Designing an antibody Fv against a DUF6514 family protein

The target is a DUF6514 family protein from Cellulosilyticum, or possibly one domain of it. Its site is mostly helical and mixes hydrophobic side chains with glutamates.

Target sequence: MTIEKVLVGKNDLPLGTVNYYMIKKLGYYGEDFYGVEVAESSSDQMTSHIEYFSENAAEANELVTALYKNSVSGVHLQEVIDELIH

Starting Fv: VH: EVQLVESGGGLVQPGGSLRLSCVASGLSFKLSIMSWVRQAPGKGLEWVSAIKGKGGTTYYSDSVKGRFTISRDSSMNTLYLQMDSLRVEDTAVYFCAREGFLIVGGVVHLSSLFNYWGQGTLVTVSS VL: QSVVTQPPSVSAAPGQKVTISCSGGSFVNDGSLFSWYQQLPGTAPKLLIYDNNQRSSGIPDRFSGSKSGTSATLDITGLQTGDEADYYCGTVDSSLNAIVFGGGTKLTVL

The predicted pose of the binder on its target:
């Protein structure tokens, strides 16, 4: 199983950087599946939050773009996804 | 190509019921925050109801609370509006509309950013 | 009637500029975001402006939006006869979790 990711946006903050990636699982027998990675780095720490939520690339790209433009923190990612998809 | 197509409008007597449908194609329906917006003949736009996600949070204008029920079926890519206890003042063209995201913290908010609209279906409530 | 107020009508000659105001109710604050819609006769509304001043895809730059205090404004320059339509602003009343449209403005190009 191969994972591909594309940087959609980056927010540079005084104490760190937040990167927003659209990610894709490449399955052998199943449909490809899309998600988001919110990768946060600071002087002391790096964290990643990952959620897969769609079989549709355009849908995933739209949500990842919105997460980036609204500066959504990684700790909030699961709440946002749950609220939209359930 | 994105399309929203409403159906289910028609003539109904006061106190009656109708169910509107909106079928989406080419649209990211699973993640879409969907609304119904109506326009009475010769009048302005009035927001009616919204829904987030499958079985998600629903919102209603005061004018329709308790009478209308919004729902969606993600497997059929379809939005519904069940309208009960209809009144003459509910006479309008009903539009299905999809909004873009407004996200603050972990909360998805209504945005009033309706970037896709259907062409509407007419509901006439008359004796 | 709508708690968000627009002038009922505006008019100007081709090539001129018009300004359409949208005055919010008590729920409007510095963080409120306004959208603007054009509705040509017999058609569905079309998004012109979102987030106070962002043009939707394909909208020419002669359409612009702004916000000051509790009031939003749509400016249309270089008026064309095809701009004759109804125009609506929209925003959110977050205290009620409700979307609110302005009453609408009929633009006549004379």
């Amino acid at each position: 199983m191969t994972i591909e990711k594309v940087l959609v946006g980056k927010n540079d903050l005084p104490l760190g950087t937040v990167n927003y990636y659209m990610i894709k699982k490449l399955g052998y027998y199943g449909e490809d599946f899309y998600g988001v990675e919110v990768a946060e780095s600071s002087s002391d720490q790096m964290t990643s939050h990952i959620e897969y939520f769609s079989e549709n690339a355009a849908e995933a790209n739209e949500l990842v773009t919105a997460l980036y433009k609204n500066s959504v923190s990684g700790v909030h990612l699961q709440e946002v996804i749950d609220e939209l998809i359930h | 190509e994105v399309q929203l197509v409403e159906s289910g409008g028609g003539l109904v007597q006061p106190g009656g019921s109708l169910r509107l449908s909106c079928v989406a194609s080419g649209l990211s329906f699973k993640l879409s925050i969907m609304s119904w917006v109506r326009q009475a003949p010769g009048k302005g736009l009035e927001w009616v109801s919204a829904i987030k996600g499958k079985g998600g949070t629903t919102y209603y204008s005061d004018s329709v609370k308790g009478r209308f029920t919004i729902s969606r079926d993600s497997s059929m890519n379809t939005l519904y509006l069940q309208m009960d206890s209809l009144r003459v003042e509910d006479t309008a063209v009903y539009f299905c509309a999809r909004e873009g995201f407004l996200i603050v913290g972990g909360v998805v908010h209504l945005s009033s950013l309706f970037n896709y609209w259907g062409q509407g279906t007419l509901v006439t409530v008359s004796s | 009637q709508s708690v968000v107020t627009q002038p009922p009508s505006v008019s100007a000659a081709p090539g001129q500029k018009v300004t359409i105001s949208c005055s919010g109710g008590s729920f409007v604050n510095d963080g409120s975001l306004f959208s603007w819609y054009q509705q040509l006769p017999g058609t569905a509304p079309k998004l012109l402006i979102y987030d106070n001043n962002q043009r939707s895809s394909g909208i020419p730059d002669r359409f612009s939006g702004s916000k000051s205090g509790t009031s939003a404004t749509l400016d249309i320059t270089g008026l064309q006869t095809g701009d004759e339509a109804d125009y609506y602003c929209g925003t959110v009343d977050s205290s009620l979790n409700a979307i609110v449209f302005g009453g609408g403005t009929k633009l006549t190009v004379l």

The site includes target Phe53 on a strand, a helical stretch from Glu59 to Asn70, and another from His76 to Ile85. Binder residues are marked HC (heavy chain) or LC (light chain) and numbered sequentially along each chain; unmarked residues belong to the target. All structures and binding changes here come from computation, and none was measured. Each variant is made from the template, the best design so far.

1. Is the variant HC L31I with LC N29T/G31D a stronger binder? HC Leu31 rests against Phe53, Glu59, Leu63 and Ile85, while neither LC residue has a steady contact. Prediction: Yes, stronger, and it becomes the template. HC Ile31 keeps those partners and adds Leu84, and the LC positions stay out of contact. Isoleucine may fit this largely hydrophobic patch better, though its effect is not isolated.

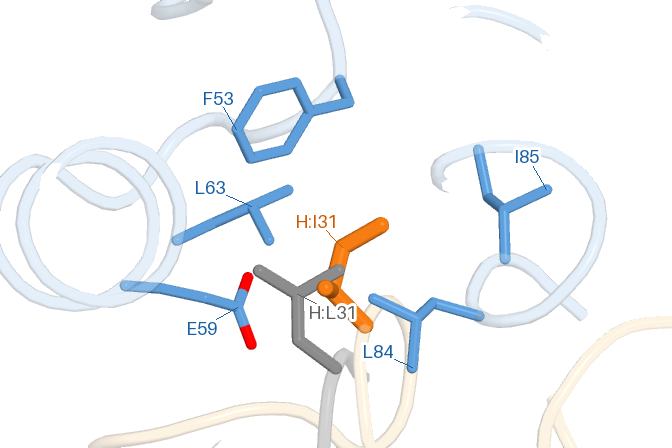
HC L31I beside Phe53, Leu63, Leu84 and Ile85, with the old side chain gray, the new one orange and target residues blue. The close-ups each come from a single predicted structure, whose polar contacts are dashed; the description keeps to bonds found in a majority of the models.

2. Does HC K52R/F101W/I103Q hurt or help binding? HC Lys52 forms a salt bridge with Glu83, HC Phe101 lies on Glu62, Leu63, Ala66 and Leu84, and HC Ile103 sits among Ala66, Leu67, Asn70, Val72 and Val80. Prediction: It hurts greatly. No reliable pose emerges. A bulkier ring and a polar amide may suit these hydrophobic surfaces poorly, but no single replacement can be blamed.

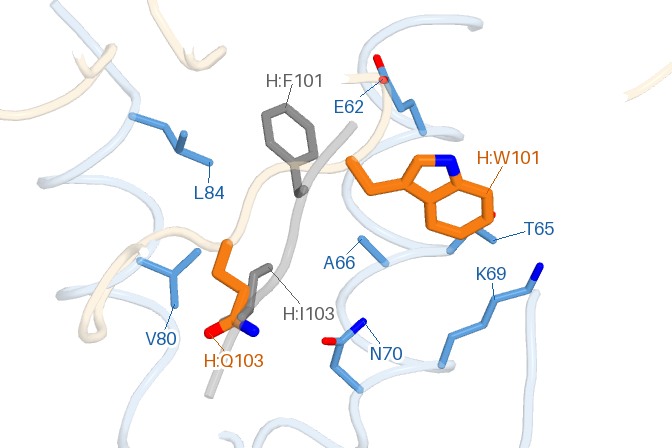
HC F101W/I103Q overlaid on the template's pose, near Ala66, Asn70, Val80 and Leu84.

3. Does HC S28N/K52I/G53S/G105S improve binding? HC Ser28 hydrogen-bonds to Glu59, HC Lys52 and the HC Gly53 backbone engage Glu83, and HC Gly105 grazes Val72, His76 and Val80. Prediction: No, a large regression. The Fv cannot be placed with confidence. Isoleucine cannot form the Glu83 salt bridge, which is one possible cause among several.

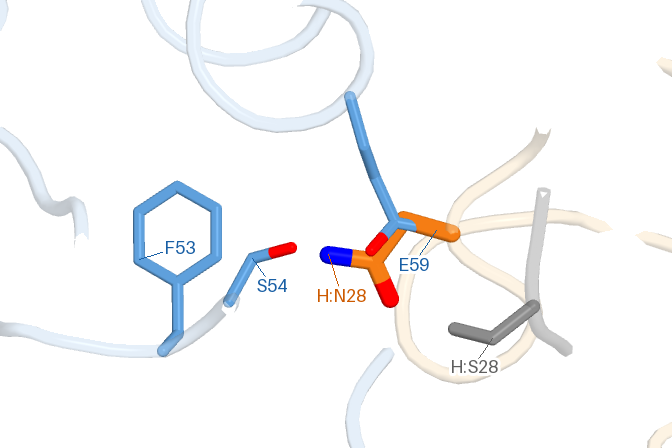
HC S28N overlaid on the template's pose, near Phe53, Ser54 and Glu59.

4. Is the HC S28L variant a stronger binder? The serine, in CDR-H1, hydrogen-bonds to Glu59. Prediction: No, it is far weaker. Its position on the target is uncertain. Leucine has no hydroxyl to offer, and its greasy bulk probably sits badly beside the glutamates.

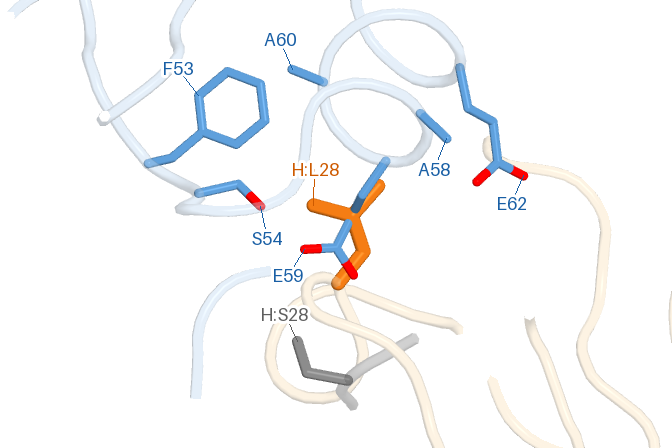
HC S28L overlaid on the template's pose, near Ala58, Glu59 and Glu62.

5. Does HC K30R hurt or help binding? This CDR-H1 lysine shares a backbone hydrogen bond with His86. Prediction: It helps, and the replacement is carried forward. HC Arg30 forms a salt bridge with Glu59, hydrogen-bonds to the Phe53 backbone and leans on Ile85. Its broad guanidinium group likely serves several partners more readily than lysine's single amine.

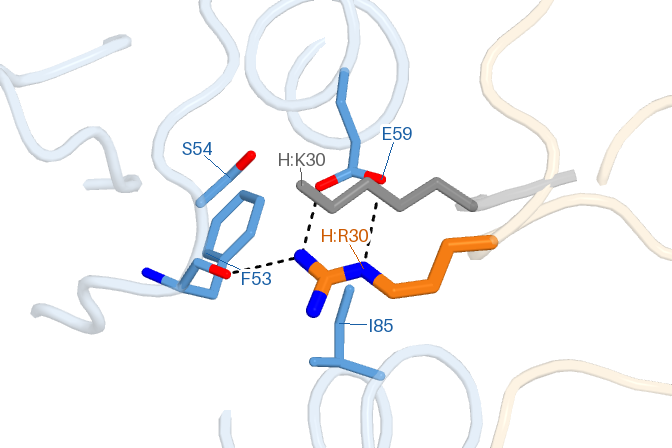
HC K30R near Phe53, Glu59 and Ile85, with the earlier binder overlaid on the variant's pose.

6. Does HC S28R/R30L/G105H/G106Y improve binding? HC Ser28 meets Glu59 and Glu62, HC Arg30 holds Phe53, Glu59 and Ile85, and both CDR-H3 glycines skim the surface around His76 and Val80. Prediction: No, a large regression. HC Tyr106 settles against His76, but HC Arg28 and HC Leu30 make only glancing contact, and HC His105 makes none that lasts. Backbone bonds to Leu84 and Asn70 also disappear. Losing the HC Arg30 network plausibly contributes.

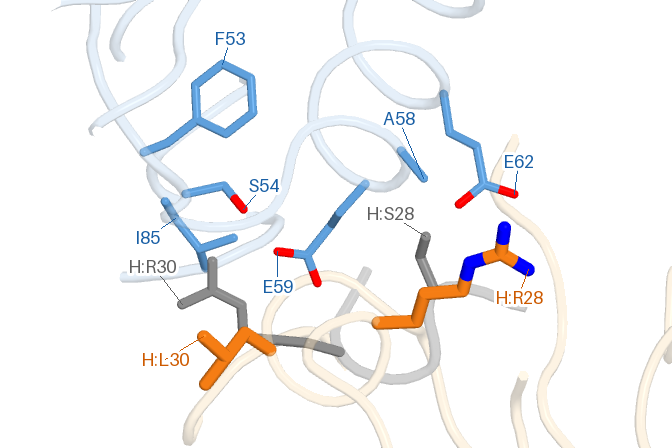
HC S28R/R30L near Phe53, Glu59, Glu62 and Ile85.

7. Is the HC F101L variant a stronger binder? This CDR-H3 phenylalanine covers Ala66 and Leu84, and its backbone bonds to Asn70. Prediction: No, it is far weaker. The Fv adopts a different pose, with HC Leu101 meeting Glu51, Tyr52, Gln78 and Ile81. In this template, the ring may help seat the loop between the helices.

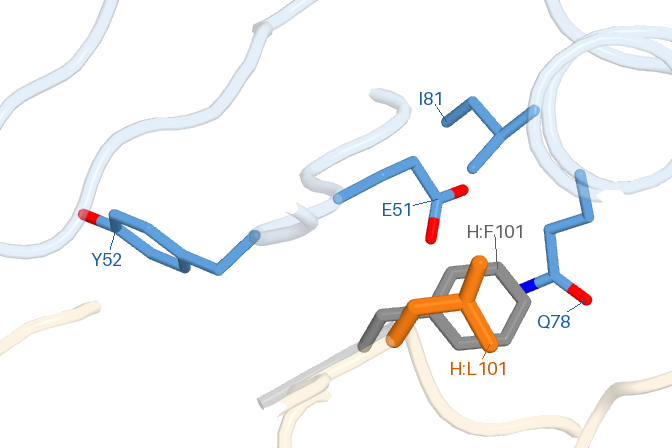
HC F101L near Glu51, Tyr52, Gln78 and Ile81, with the earlier binder overlaid on the variant's pose.

8. Does HC G55H/G106H/V108K hurt or help binding? HC Gly55 shares a backbone bond with His86, and HC Gly106 brushes the helix from His76 to Glu83. HC Val108 lies against Glu83 and Leu84, its backbone bonding to Glu83. Prediction: It hurts greatly. No dependable pose is found. Putting a charge against Leu84 could be costly, although the histidines may also matter.

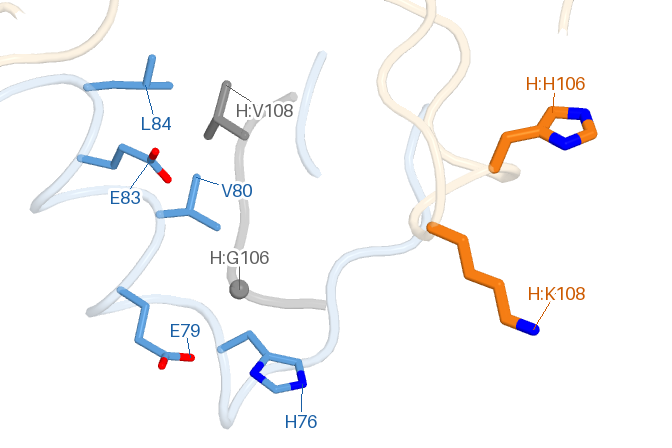
HC G106H/V108K overlaid on the template's pose, near His76, Glu79, Glu83 and Leu84.

9. Does HC V107G with LC D31S/I99Y improve binding? HC Val107 only just reaches Glu83, and neither LC residue has a steady partner. Prediction: No, a large regression. The pose becomes uncertain, which the old contacts do not explain. Glycine might make CDR-H3 too flexible.

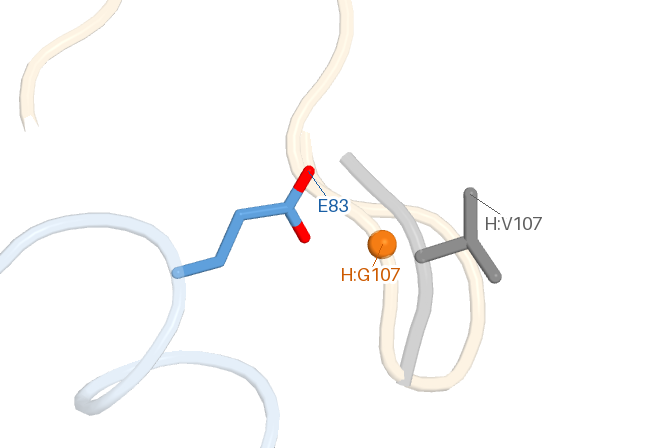
HC V107G beside Glu83.

10. Is the HC S28P/F101L/H109L/L113E variant a stronger binder? HC Ser28 touches Glu59 and bonds to Glu62, HC Phe101 meets Ala66, Leu84 and Asn70, and the other two lack steady contacts. Prediction: Yes, stronger, and all four replacements enter the template. HC Pro28 rests on both glutamates, while HC Leu101 keeps the phenylalanine's contacts. HC Leu109 and HC Glu113 stay off the target, so contacts do not explain the gain. Since HC F101L alone is harmful, its companions may change how the loop sits.

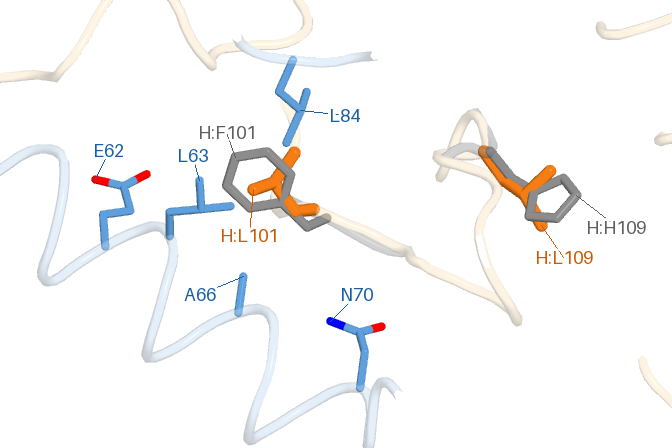
HC F101L/H109L shown with Glu62, Leu63, Ala66, Asn70 and Leu84.

11. Does HC K52N/R98Q/L101W/V107I hurt or help binding? HC Lys52 and HC Arg98 form salt bridges with Glu83 and Glu62 respectively, HC Leu101 meets Ala66, Leu84 and Asn70, and HC Val107 grazes Glu83. Prediction: It hurts greatly. HC Trp101 keeps the leucine's contacts, but HC Gln98 and HC Ile107 have no steady partners. Glu83 gains hydrogen bonds from HC Asn52 and HC Thr57 and loses one from the HC Val108 backbone. Neutral groups probably substitute poorly for the salt bridges on this acidic surface.

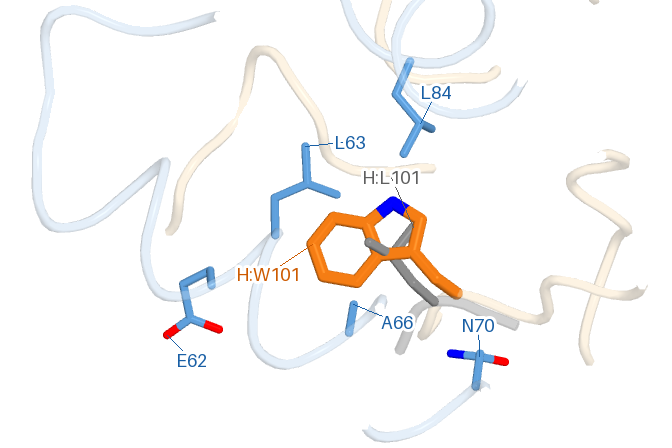
HC L101W near Glu62, Ala66, Asn70 and Leu84.

12. Does HC E99Q/N115D with LC L96K improve binding? None of these residues steadily touches the target. Prediction: No, binding is neither better nor worse, and the template stays. The new side chains also make no lasting contact, which may be why they are tolerated. Packing shifts in CDR-H1, where HC Ile31 trades Leu63 for Leu84.

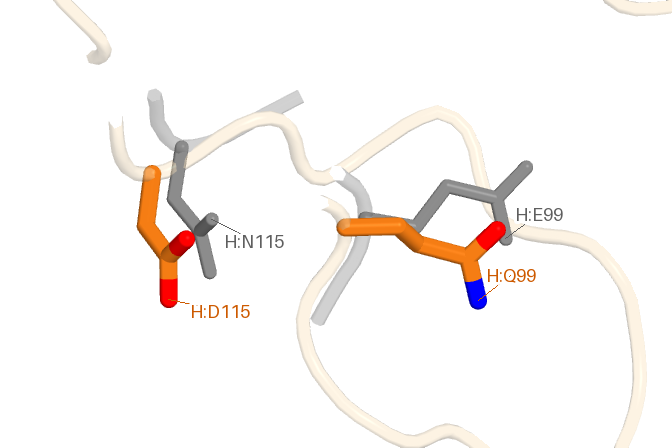
HC E99Q/N115D, with no target residue close enough to draw.

13. Is the HC I31V variant a stronger binder? The isoleucine nestles among Glu59, Glu62, Leu63 and Ile85. Prediction: No, it is weaker. HC Val31 no longer reaches Leu63, and the shorter side chain probably fills the patch less fully. That one contact is unlikely to be the whole reason, since variant 12 gives it up without penalty.

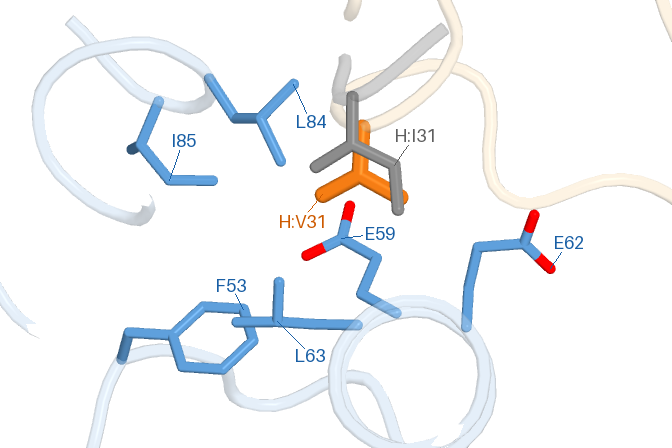
HC I31V near Phe53, Glu59, Glu62, Leu63 and Ile85.

14. Does HC P28S hurt or help binding? The proline lies against Glu59 and Glu62. Prediction: Neither, so the template keeps proline. The restored serine touches Glu59 and hydrogen-bonds to Glu62. Either compact residue seems to fit, which suggests that proline is not the main source of the gain in variant 10.

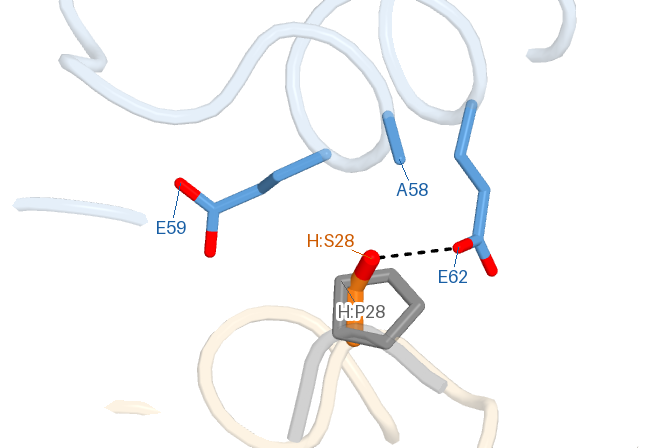
HC P28S near Ala58, Glu59 and Glu62.

15. Does HC G55R with LC S32N/S94Y improve binding? HC Gly55, in CDR-H2, lightly brushes Glu83, and the LC serines have no steady contacts. Prediction: No, binding is about the same, and the template is unchanged. HC Arg55 only skims Asp82 and Glu83, and the LC replacements stay clear. A positive charge that forms no salt bridge appears to add little.

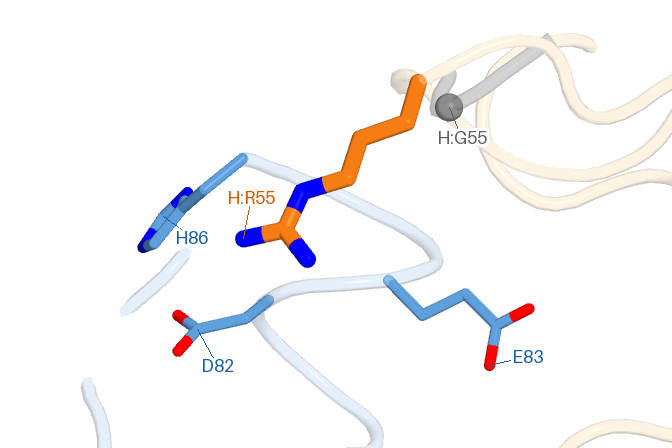
HC G55R near Asp82, Glu83 and His86.

16. Is the HC I103L variant a stronger binder? This CDR-H3 isoleucine sits against Asn70, Val72 and Val80, with a backbone bond to Asn70. Prediction: No, it is weaker. Leucine keeps those contacts and adds Ala66 and Leu67, but HC Leu101 loses its own backbone bond to Asn70. The different branching may shift the loop at a cost that outweighs the extra packing.

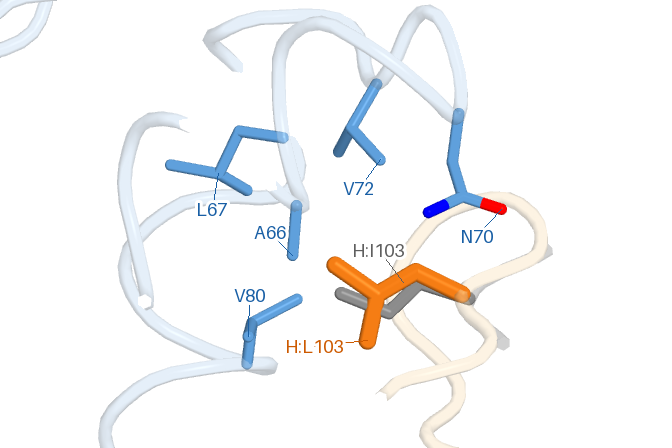
HC I103L near Ala66, Leu67, Asn70, Val72 and Val80.

17. Does HC K54D/R98K/G105L/G106F hurt or help binding? HC Lys54 shares a backbone bond with Leu84 and lies along Ile85 and His86, HC Arg98 pairs with Glu62, and the glycines skim the His76 region. Prediction: It hurts. HC Lys98 keeps the salt bridge, HC Leu105 remains peripheral and HC Phe106 rests on His76 and Glu79. HC Asp54 retains only its backbone bond, and HC Leu101 loses its bond to Asn70. Those losses, or a new carboxylate near an acidic surface, may be responsible.

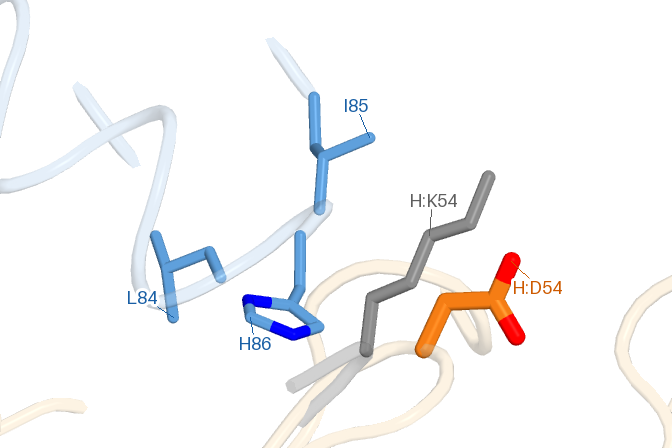
HC K54D near Leu84, Ile85 and His86.

The best design overall is variant 10, which carries HC S28P/K30R/L31I/F101L/H109L/L113E and LC N29T/G31D. It is predicted to bind far better than the starting Fv, and its interface is modelled with confidence.

Final Fv: VH: EVQLVESGGGLVQPGGSLRLSCVASGLPFRISIMSWVRQAPGKGLEWVSAIKGKGGTTYYSDSVKGRFTISRDSSMNTLYLQMDSLRVEDTAVYFCAREGLLIVGGVVLLSSEFNYWGQGTLVTVSS VL: QSVVTQPPSVSAAPGQKVTISCSGGSFVTDDSLFSWYQQLPGTAPKLLIYDNNQRSSGIPDRFSGSKSGTSATLDITGLQTGDEADYYCGTVDSSLNAIVFGGGTKLTVL

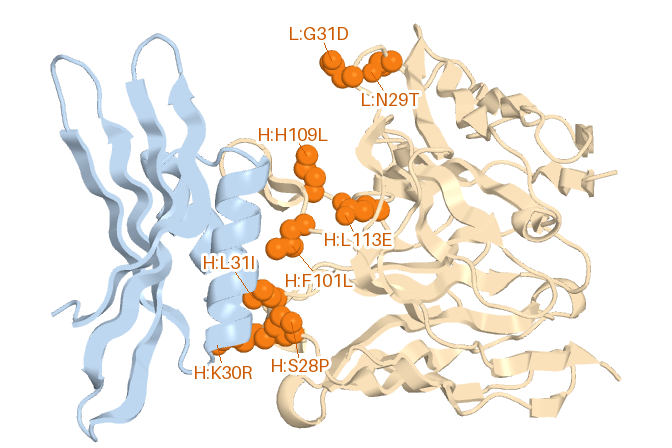
The whole final complex, with the target pale blue, the binder pale orange and side chains that differ from the start as orange spheres.

The predictions favor a heavy-chain interface that pairs positive side chains with specific glutamates: HC Arg30 with Glu59, HC Arg98 with Glu62 and HC Lys52 with Glu83. Only the first is tested by a single replacement. HC Lys54 adds packing and a backbone bond at the end of the target sequence.

They also favor closely fitted hydrophobic side chains. Isoleucine does better than valine at HC 31, beside Leu63 and Ile85, and better than leucine at HC 103, beside Val72 and Val80. HC Val108 and a hydrophobic residue at HC 101 cover Leu84, though leucine at HC 101 succeeds only alongside other replacements. HC 28 suits a compact serine or proline.

The predictions argue against bulk at HC 28 and against disturbing the CDR-H3 backbone bonds to Asn70. Less directly, from combined replacements, they argue against removing the salt bridges or putting polar groups at HC 103 and HC 108.